Interviewer: The target is an ANR family transcriptional regulator from Erwiniaceae: MPMNPARGRLMNQYAAYALGAVKAERELRYSDAAVLWFKAMHAPCCSKNSDWAEKRNEFCAAAVKRTQGRKNARQRV

The starting nanobody, numbered sequentially along its chain, is: QLQLVESGGGLVQAGGSMRLSCAASRNLDEYSMGWHRQAPGKQRELVAKISDFGEHAADSVKGRFTISRDNTKNTVYLQMNSLKVEDTAVYYCAARVFLSSYDYWGQGTQVTVSS

Predicted starting complex, target first:
Amino acid sequence: MPMNPARGRLMNQYAAYALGAVKAERELRYSDAAVLWFKAMHAPCCSKNSDWAEKRNEFCAAAVKRTQGRKNARQRV
Amino acid sequence: QLQLVESGGGLVQAGGSMRLSCAASRNLDEYSMGWHRQAPGKQRELVAKISDFGEHAADSVKGRFTISRDNTKNTVYLQMNSLKVEDTAVYYCAARVFLSSYDYWGQGTQVTVSS
């Protein structure tokens, strides 16, 4: 429930970035997710949403480092 | 290496205004720049942040504090209005990049708000 954007429309800037980031995380595309969370945390939103996006950015950045570079991510295709 | 130097702190009466400056040793493109503060006995907390993608201020300071930057001077500002005693803290300038674990911090500048 951290995302509370306008419903049923093209979402505000935070929501658009956050939903894209969630999709990327689910698909294990952590570099893409990190970029989208970084954009989300600077979009207009409440402090809880900004903090959430920053924490997810940090998680995704760490996930990129744990895979020891991009070899596994590139080989998924 | 990015170096950050804060200035502009001092003593101010409640209801007053103050502007903090953070001079960076290089261009600020690709950085998220932020102001954090730490009051005695409390944890450091985000006050505001700015990047190429926008700016955000903490709920506790929204409407009173404004972050901005001047890329020609490699400087970030925090305009603080309607200051309260609870805004008393050491204010730190900080920087990070989106995929790096880099964290760069200035030495801090004291802001004291008297009633």

Designer: The structures are computed rather than measured, so every effect on binding is a prediction.

Interviewer: Is S32P/S100H tolerated without loss of affinity?

Designer: No, predicted affinity falls. The binder's Ser32, in CDR1, rests against target Phe38 and hydrogen-bonds to target His42, while its CDR3 Ser100 only grazes target Lys65. The variant has no reliable bound structure. Proline may distort CDR1, but the two changes can't be separated, and neither is kept.

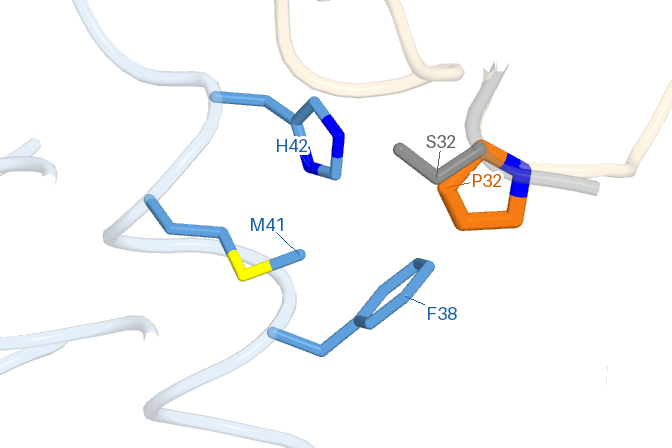
S32P laid onto the earlier pose near target Phe38, Met41 and His42, with the old side chain gray, the new one orange and target residues blue. Each close-up shows one of several predicted models, with close polar atoms joined by dashes; the discussion ignores those that don't recur across predictions.

Interviewer: Is F98V an improvement over the start?

Designer: Yes, a large predicted improvement, and it becomes the current lead. In CDR3, valine loses contact with target Ala34 but keeps target Val35, Phe38 and the backbone hydrogen bond to Asn57. The binder's Arg96 now meets target Phe38 too, so a smaller hydrophobic side chain may let the loop settle better against the helix.

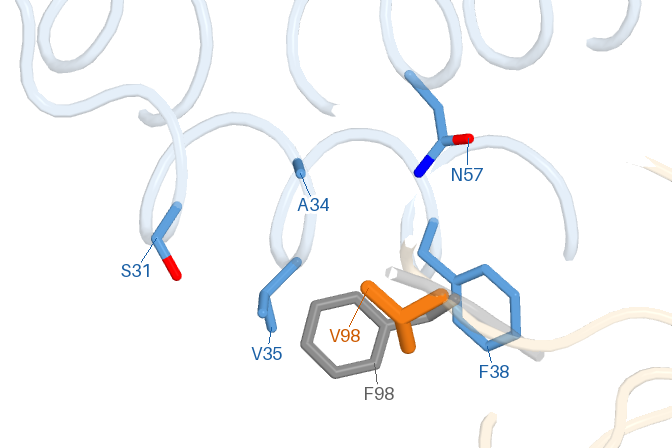
F98V beside target Ala34, Val35, Phe38 and Asn57.

Interviewer: What's the effect of K49R on binding?

Designer: Positive, as modelled, so it joins the current lead. At this CDR2 position, both residues touch the target's Met41 and His42, hydrogen-bond to its Ser50 and form a salt bridge with its Glu54. Arginine's broader charged group may fit better, but several polar contacts disappear, so the contacts don't explain the gain.

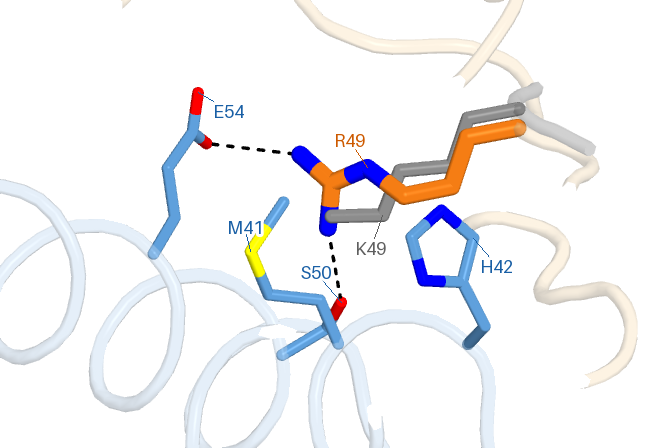
K49R among target Met41, His42, Ser50 and Glu54.

Interviewer: Is E55Q/Y102F an upgrade or a downgrade?

Designer: A predicted downgrade. Binder position 55 keeps its backbone hydrogen bond to target His42, while position 102, in CDR3, loses a faint contact with target Glu54. The binder's Arg96 trades packing against target Phe38 and Met41 for contacts with target glutamates. That shift may be costly, though either change could be responsible.

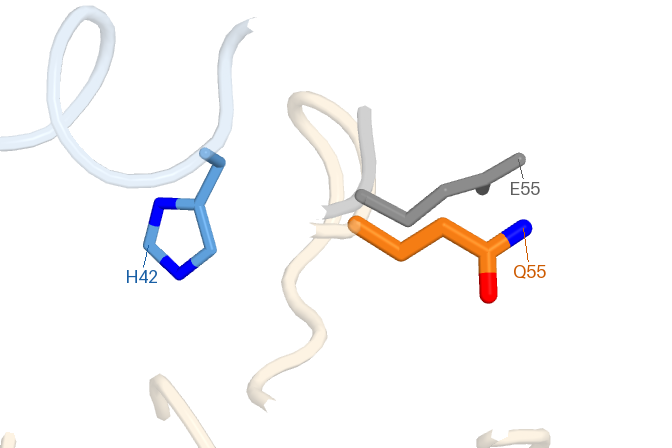
E55Q beside target His42.

Interviewer: Describe the binding consequence of R49K/H56Y.

Designer: Decline, and the predicted drop is steep. The variant gives up the favored arginine and enlarges the binder's His56, which nestles against target His42, Cys45 and Ser50. Tyrosine might crowd that spot, but there is no dependable pose to inspect.

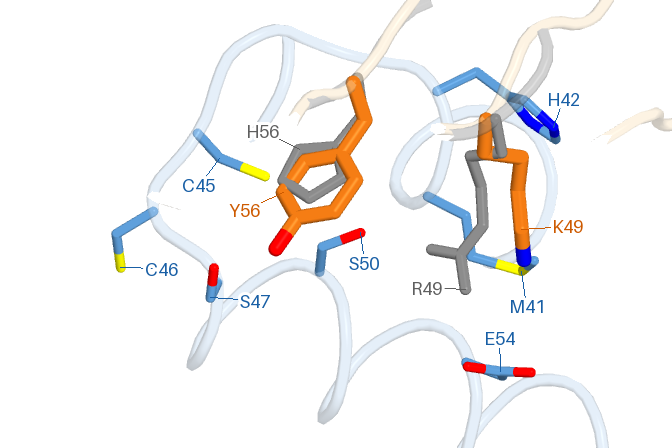
R49K/H56Y laid onto the earlier pose near target Met41, His42, Cys45, Ser50 and Glu54.

Interviewer: Is the S51T/V98F variant a stronger binder?

Designer: No, it's predicted to be much weaker, and its placement is uncertain. The binder's Ser51 hydrogen-bonds to target His42, where threonine adds a methyl group. Restoring Phe98 undoes a large gain and could account for the loss, leaving threonine's share unknown.

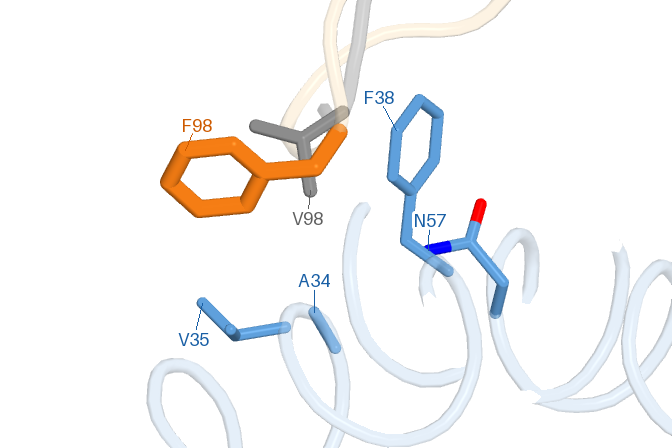
V98F beside target Ala34, Val35, Phe38 and Asn57.

Interviewer: Is S32A tolerated without loss of affinity?

Designer: Yes, with predicted affinity about unchanged. Alanine gives up the hydrogen bond to target His42 but lies against both that residue and target Phe38, so the hydroxyl seems dispensable. The current lead keeps serine.

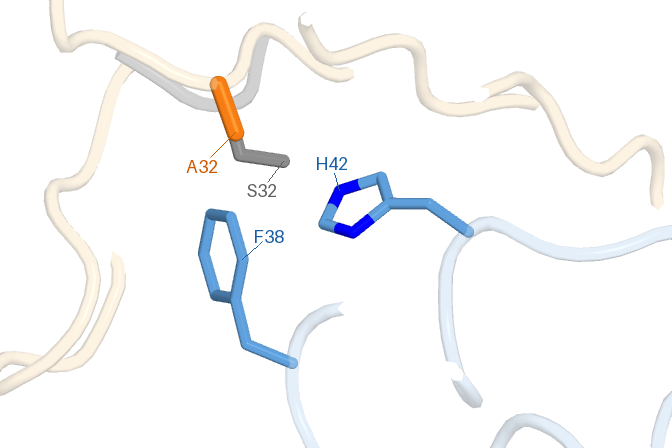
S32A beside target Phe38 and His42.

Interviewer: Is S32G/E55H an improvement over the current lead?

Designer: Yes, a predicted improvement, and both changes carry forward. The binder's Gly32 only brushes target Phe38 and His42, and its His55 retains the backbone bond to target His42. Elsewhere, binder Arg49, Ser51 and Val98 gain packing against target Glu54, Phe38 and Ala34, respectively. Removing a side chain or a negative charge may allow a closer fit, but neither change can claim the credit alone.

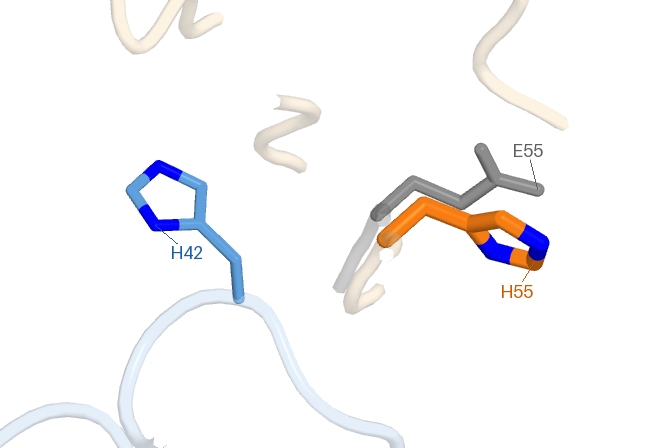
E55H beside target His42.

Interviewer: What's the effect of R49Q?

Designer: Negative, by prediction. Glutamine still hydrogen-bonds to the target's Ser50 and Met41 backbone, but it is shorter and neutral. It loses some packing and the salt bridge with target Glu54, which plausibly explains the drop.

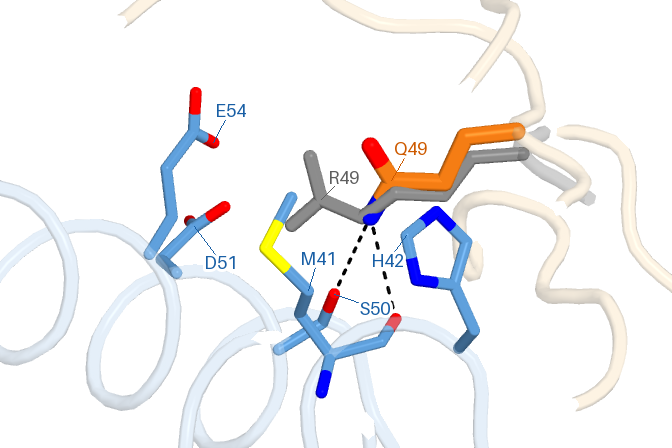
R49Q among target Met41, His42, Ser50, Asp51 and Glu54.

Interviewer: Is R49K alone an upgrade or a downgrade?

Designer: A computed downgrade. Lysine keeps the salt bridge with target Glu54, but loses the packing against it and the hydrogen bond to target Ser50's backbone. Charge alone seems insufficient, perhaps because arginine's flat guanidinium group can engage more partners at once.

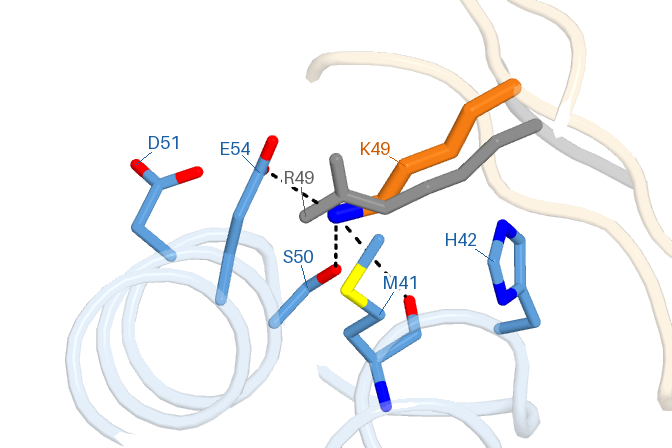
R49K among target Met41, His42, Ser50, Asp51 and Glu54.

Interviewer: What verdict describes the binding consequence of R49F?

Designer: Decline, predicted to be large, with no trustworthy bound arrangement. A phenyl ring offers neither arginine's side-chain hydrogen bonds nor its charge, so it probably suits target Ser50 and Glu54 poorly.

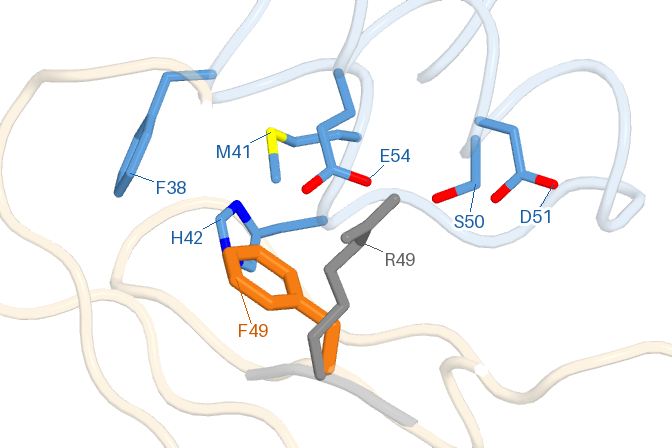
R49F laid onto the earlier pose near target Met41, His42, Ser50 and Glu54.

Interviewer: Does V98F alone make a stronger binder?

Designer: No, it's expected to be weaker. Phenylalanine reaches the same target residues as valine, but the neighboring binder Leu99 loses its backbone hydrogen bond to target Lys65. The extra bulk may nudge CDR3 out of position.

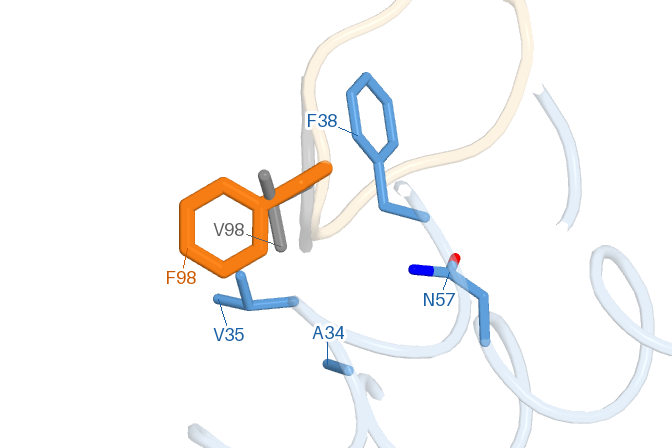
V98F beside target Ala34, Val35, Phe38 and Asn57.

Interviewer: Is I50Y tolerated without loss of affinity?

Designer: Yes, modelled affinity is about the same. Either residue at this CDR2 position only skims target His42, which may be why the swap matters little. The binder's Arg49 gains a salt bridge with target Asp51 without evident benefit, and the current lead keeps Ile50.

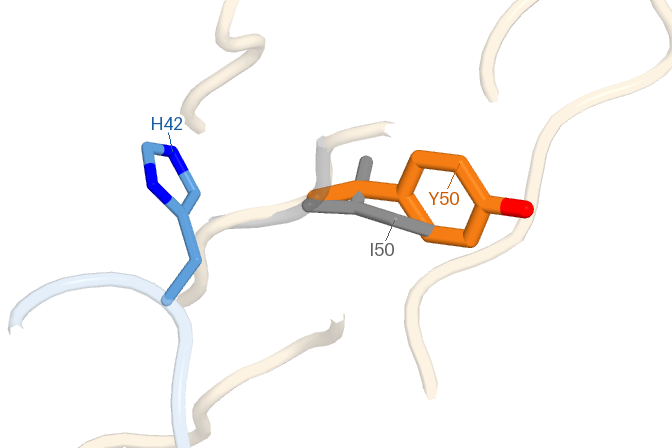
I50Y beside target His42.

Interviewer: Is Y31L/F53I an improvement over the current lead?

Designer: No, it's a big predicted step backward. The binder's Phe53, in CDR2, lies against target Phe38 and Lys39, whereas isoleucine meets target Tyr17 and Lys39. Binder position 31, in CDR1, hardly reaches target Phe38 either way. Losing the contact between aromatic rings may hurt, but this trial doesn't isolate it.

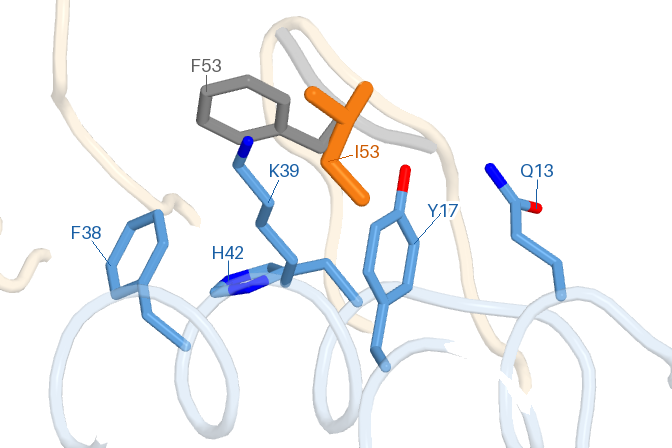
F53I near target Tyr17, Phe38, Lys39 and His42.

Interviewer: Is Y31L/I50L an upgrade or a downgrade?

Designer: A major downgrade in the predictions. Both positions remain at the fringe of the interface, yet binder His56, Asp59 and Arg96 lose packing against target His42, Cys46 and Met41, respectively. Y31L is shared with the previous trial, so Tyr31 may support the binder's loop shape, though it is never changed alone.

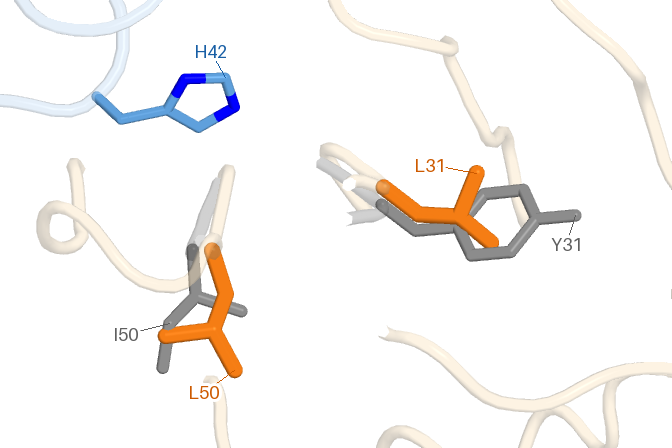
Y31L/I50L with target His42.

Interviewer: Describe the binding consequence of H56V.

Designer: None, or nearly none, is predicted. Valine loses the hydrogen bond to target Cys45's backbone and the contact with target Ser50, but adds packing against the target's loop residues Ala43 and Pro44. These may cancel out. The current lead keeps His56.

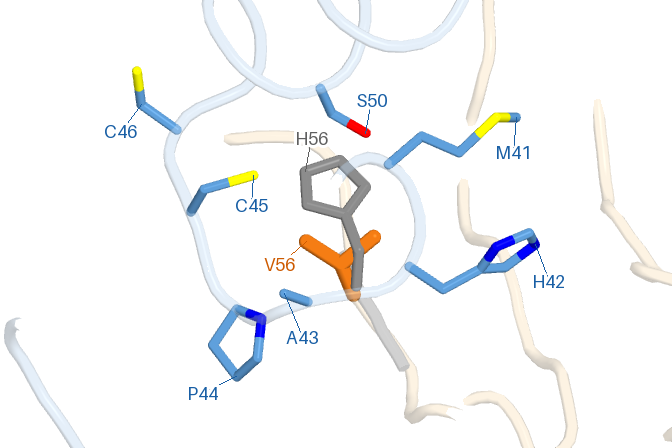
H56V near target His42, Ala43, Pro44, Cys45 and Ser50.

Interviewer: Is the R49Y variant a stronger binder?

Designer: No, it's predicted to be far weaker, and no convincing pose emerges. Tyrosine has a hydroxyl, but its rigid, uncharged ring presumably can't reproduce arginine's network with target Met41, Ser50 and Glu54.

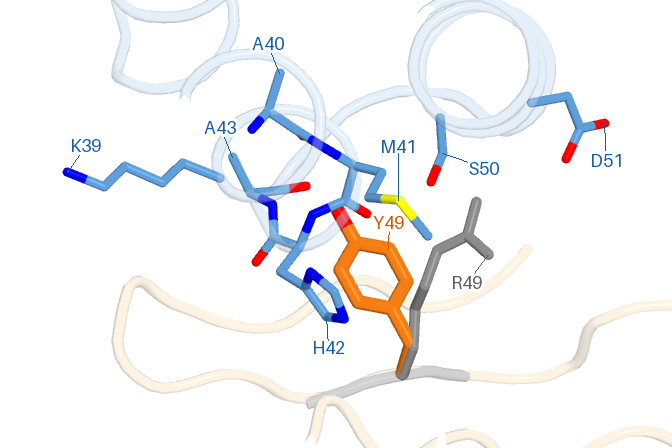
R49Y laid onto the earlier pose near target Met41, His42, Ser50 and Asp51.

Interviewer: Is Y102I tolerated without loss of affinity?

Designer: No, predicted affinity drops sharply. The binder's Tyr102 only brushes target Met41 and Glu54, and isoleucine makes no lasting contact. Binder Ser51 and Arg96 lose packing against target Phe38, as does binder Leu99 against target Val64, although Arg96 gains salt bridges with target Glu54 and Glu58. Tyrosine may brace CDR3, which would also fit Arg96's similar shift with E55Q/Y102F.

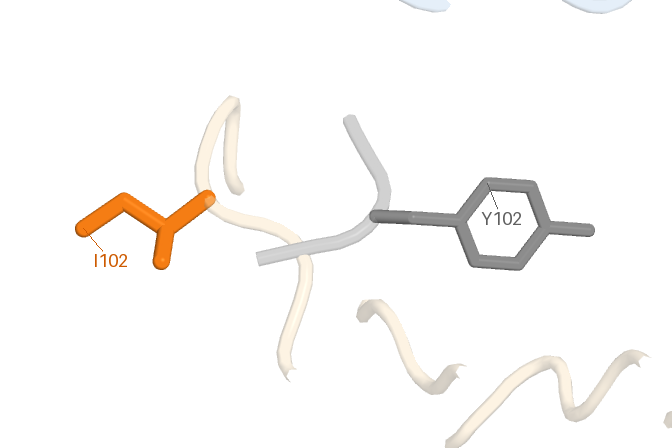
Y102I with the old binder laid onto the new pose and no target residue close enough to draw.

Interviewer: Which design comes out best overall?

Designer: The one carrying S32G/K49R/E55H/F98V, predicted to bind far better than the start, with a confidently modelled interface: QLQLVESGGGLVQAGGSMRLSCAASRNLDEYGMGWHRQAPGKQRELVARISDFGHHAADSVKGRFTISRDNTKNTVYLQMNSLKVEDTAVYYCAARVVLSSYDYWGQGTQVTVSS

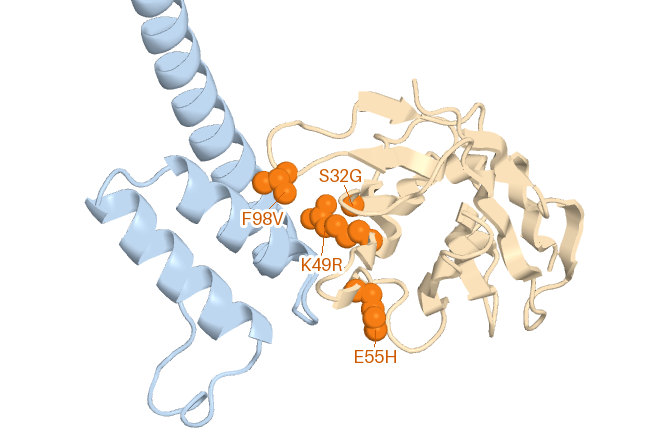
The whole final complex, with the target pale blue, the binder pale orange and side chains that differ from the start as orange spheres.

Interviewer: What does this target want from a binder?

Designer: The predictions favor arginine at binder position 49, linking target Met41, His42, Ser50 and Glu54, and a compact hydrophobic valine at 98, against target Ala34, Val35 and Phe38. The binder's Ser51, Phe53 and Arg96 also gather around target Phe38, while its Leu99 covers target Ala61 and Val64. Its framework Asp59 and Lys62 hold the target stretch from Cys45 to Ser47. None of those six supporting residues is changed alone, so their preferences remain open.

Binder position 32 accepts small residues, with glycine favored when paired with histidine at 55, which bonds through its backbone. Position 56 takes histidine or valine, and 50 takes isoleucine or tyrosine.

The predictions argue against lysine, glutamine and especially aromatic rings at binder position 49, against phenylalanine at 98, and tentatively against proline at 32. They favor keeping the binder's Tyr102 and probably its Tyr31, however little these touch the target, and they disfavor gaining salt bridges at the expense of packing around target Phe38.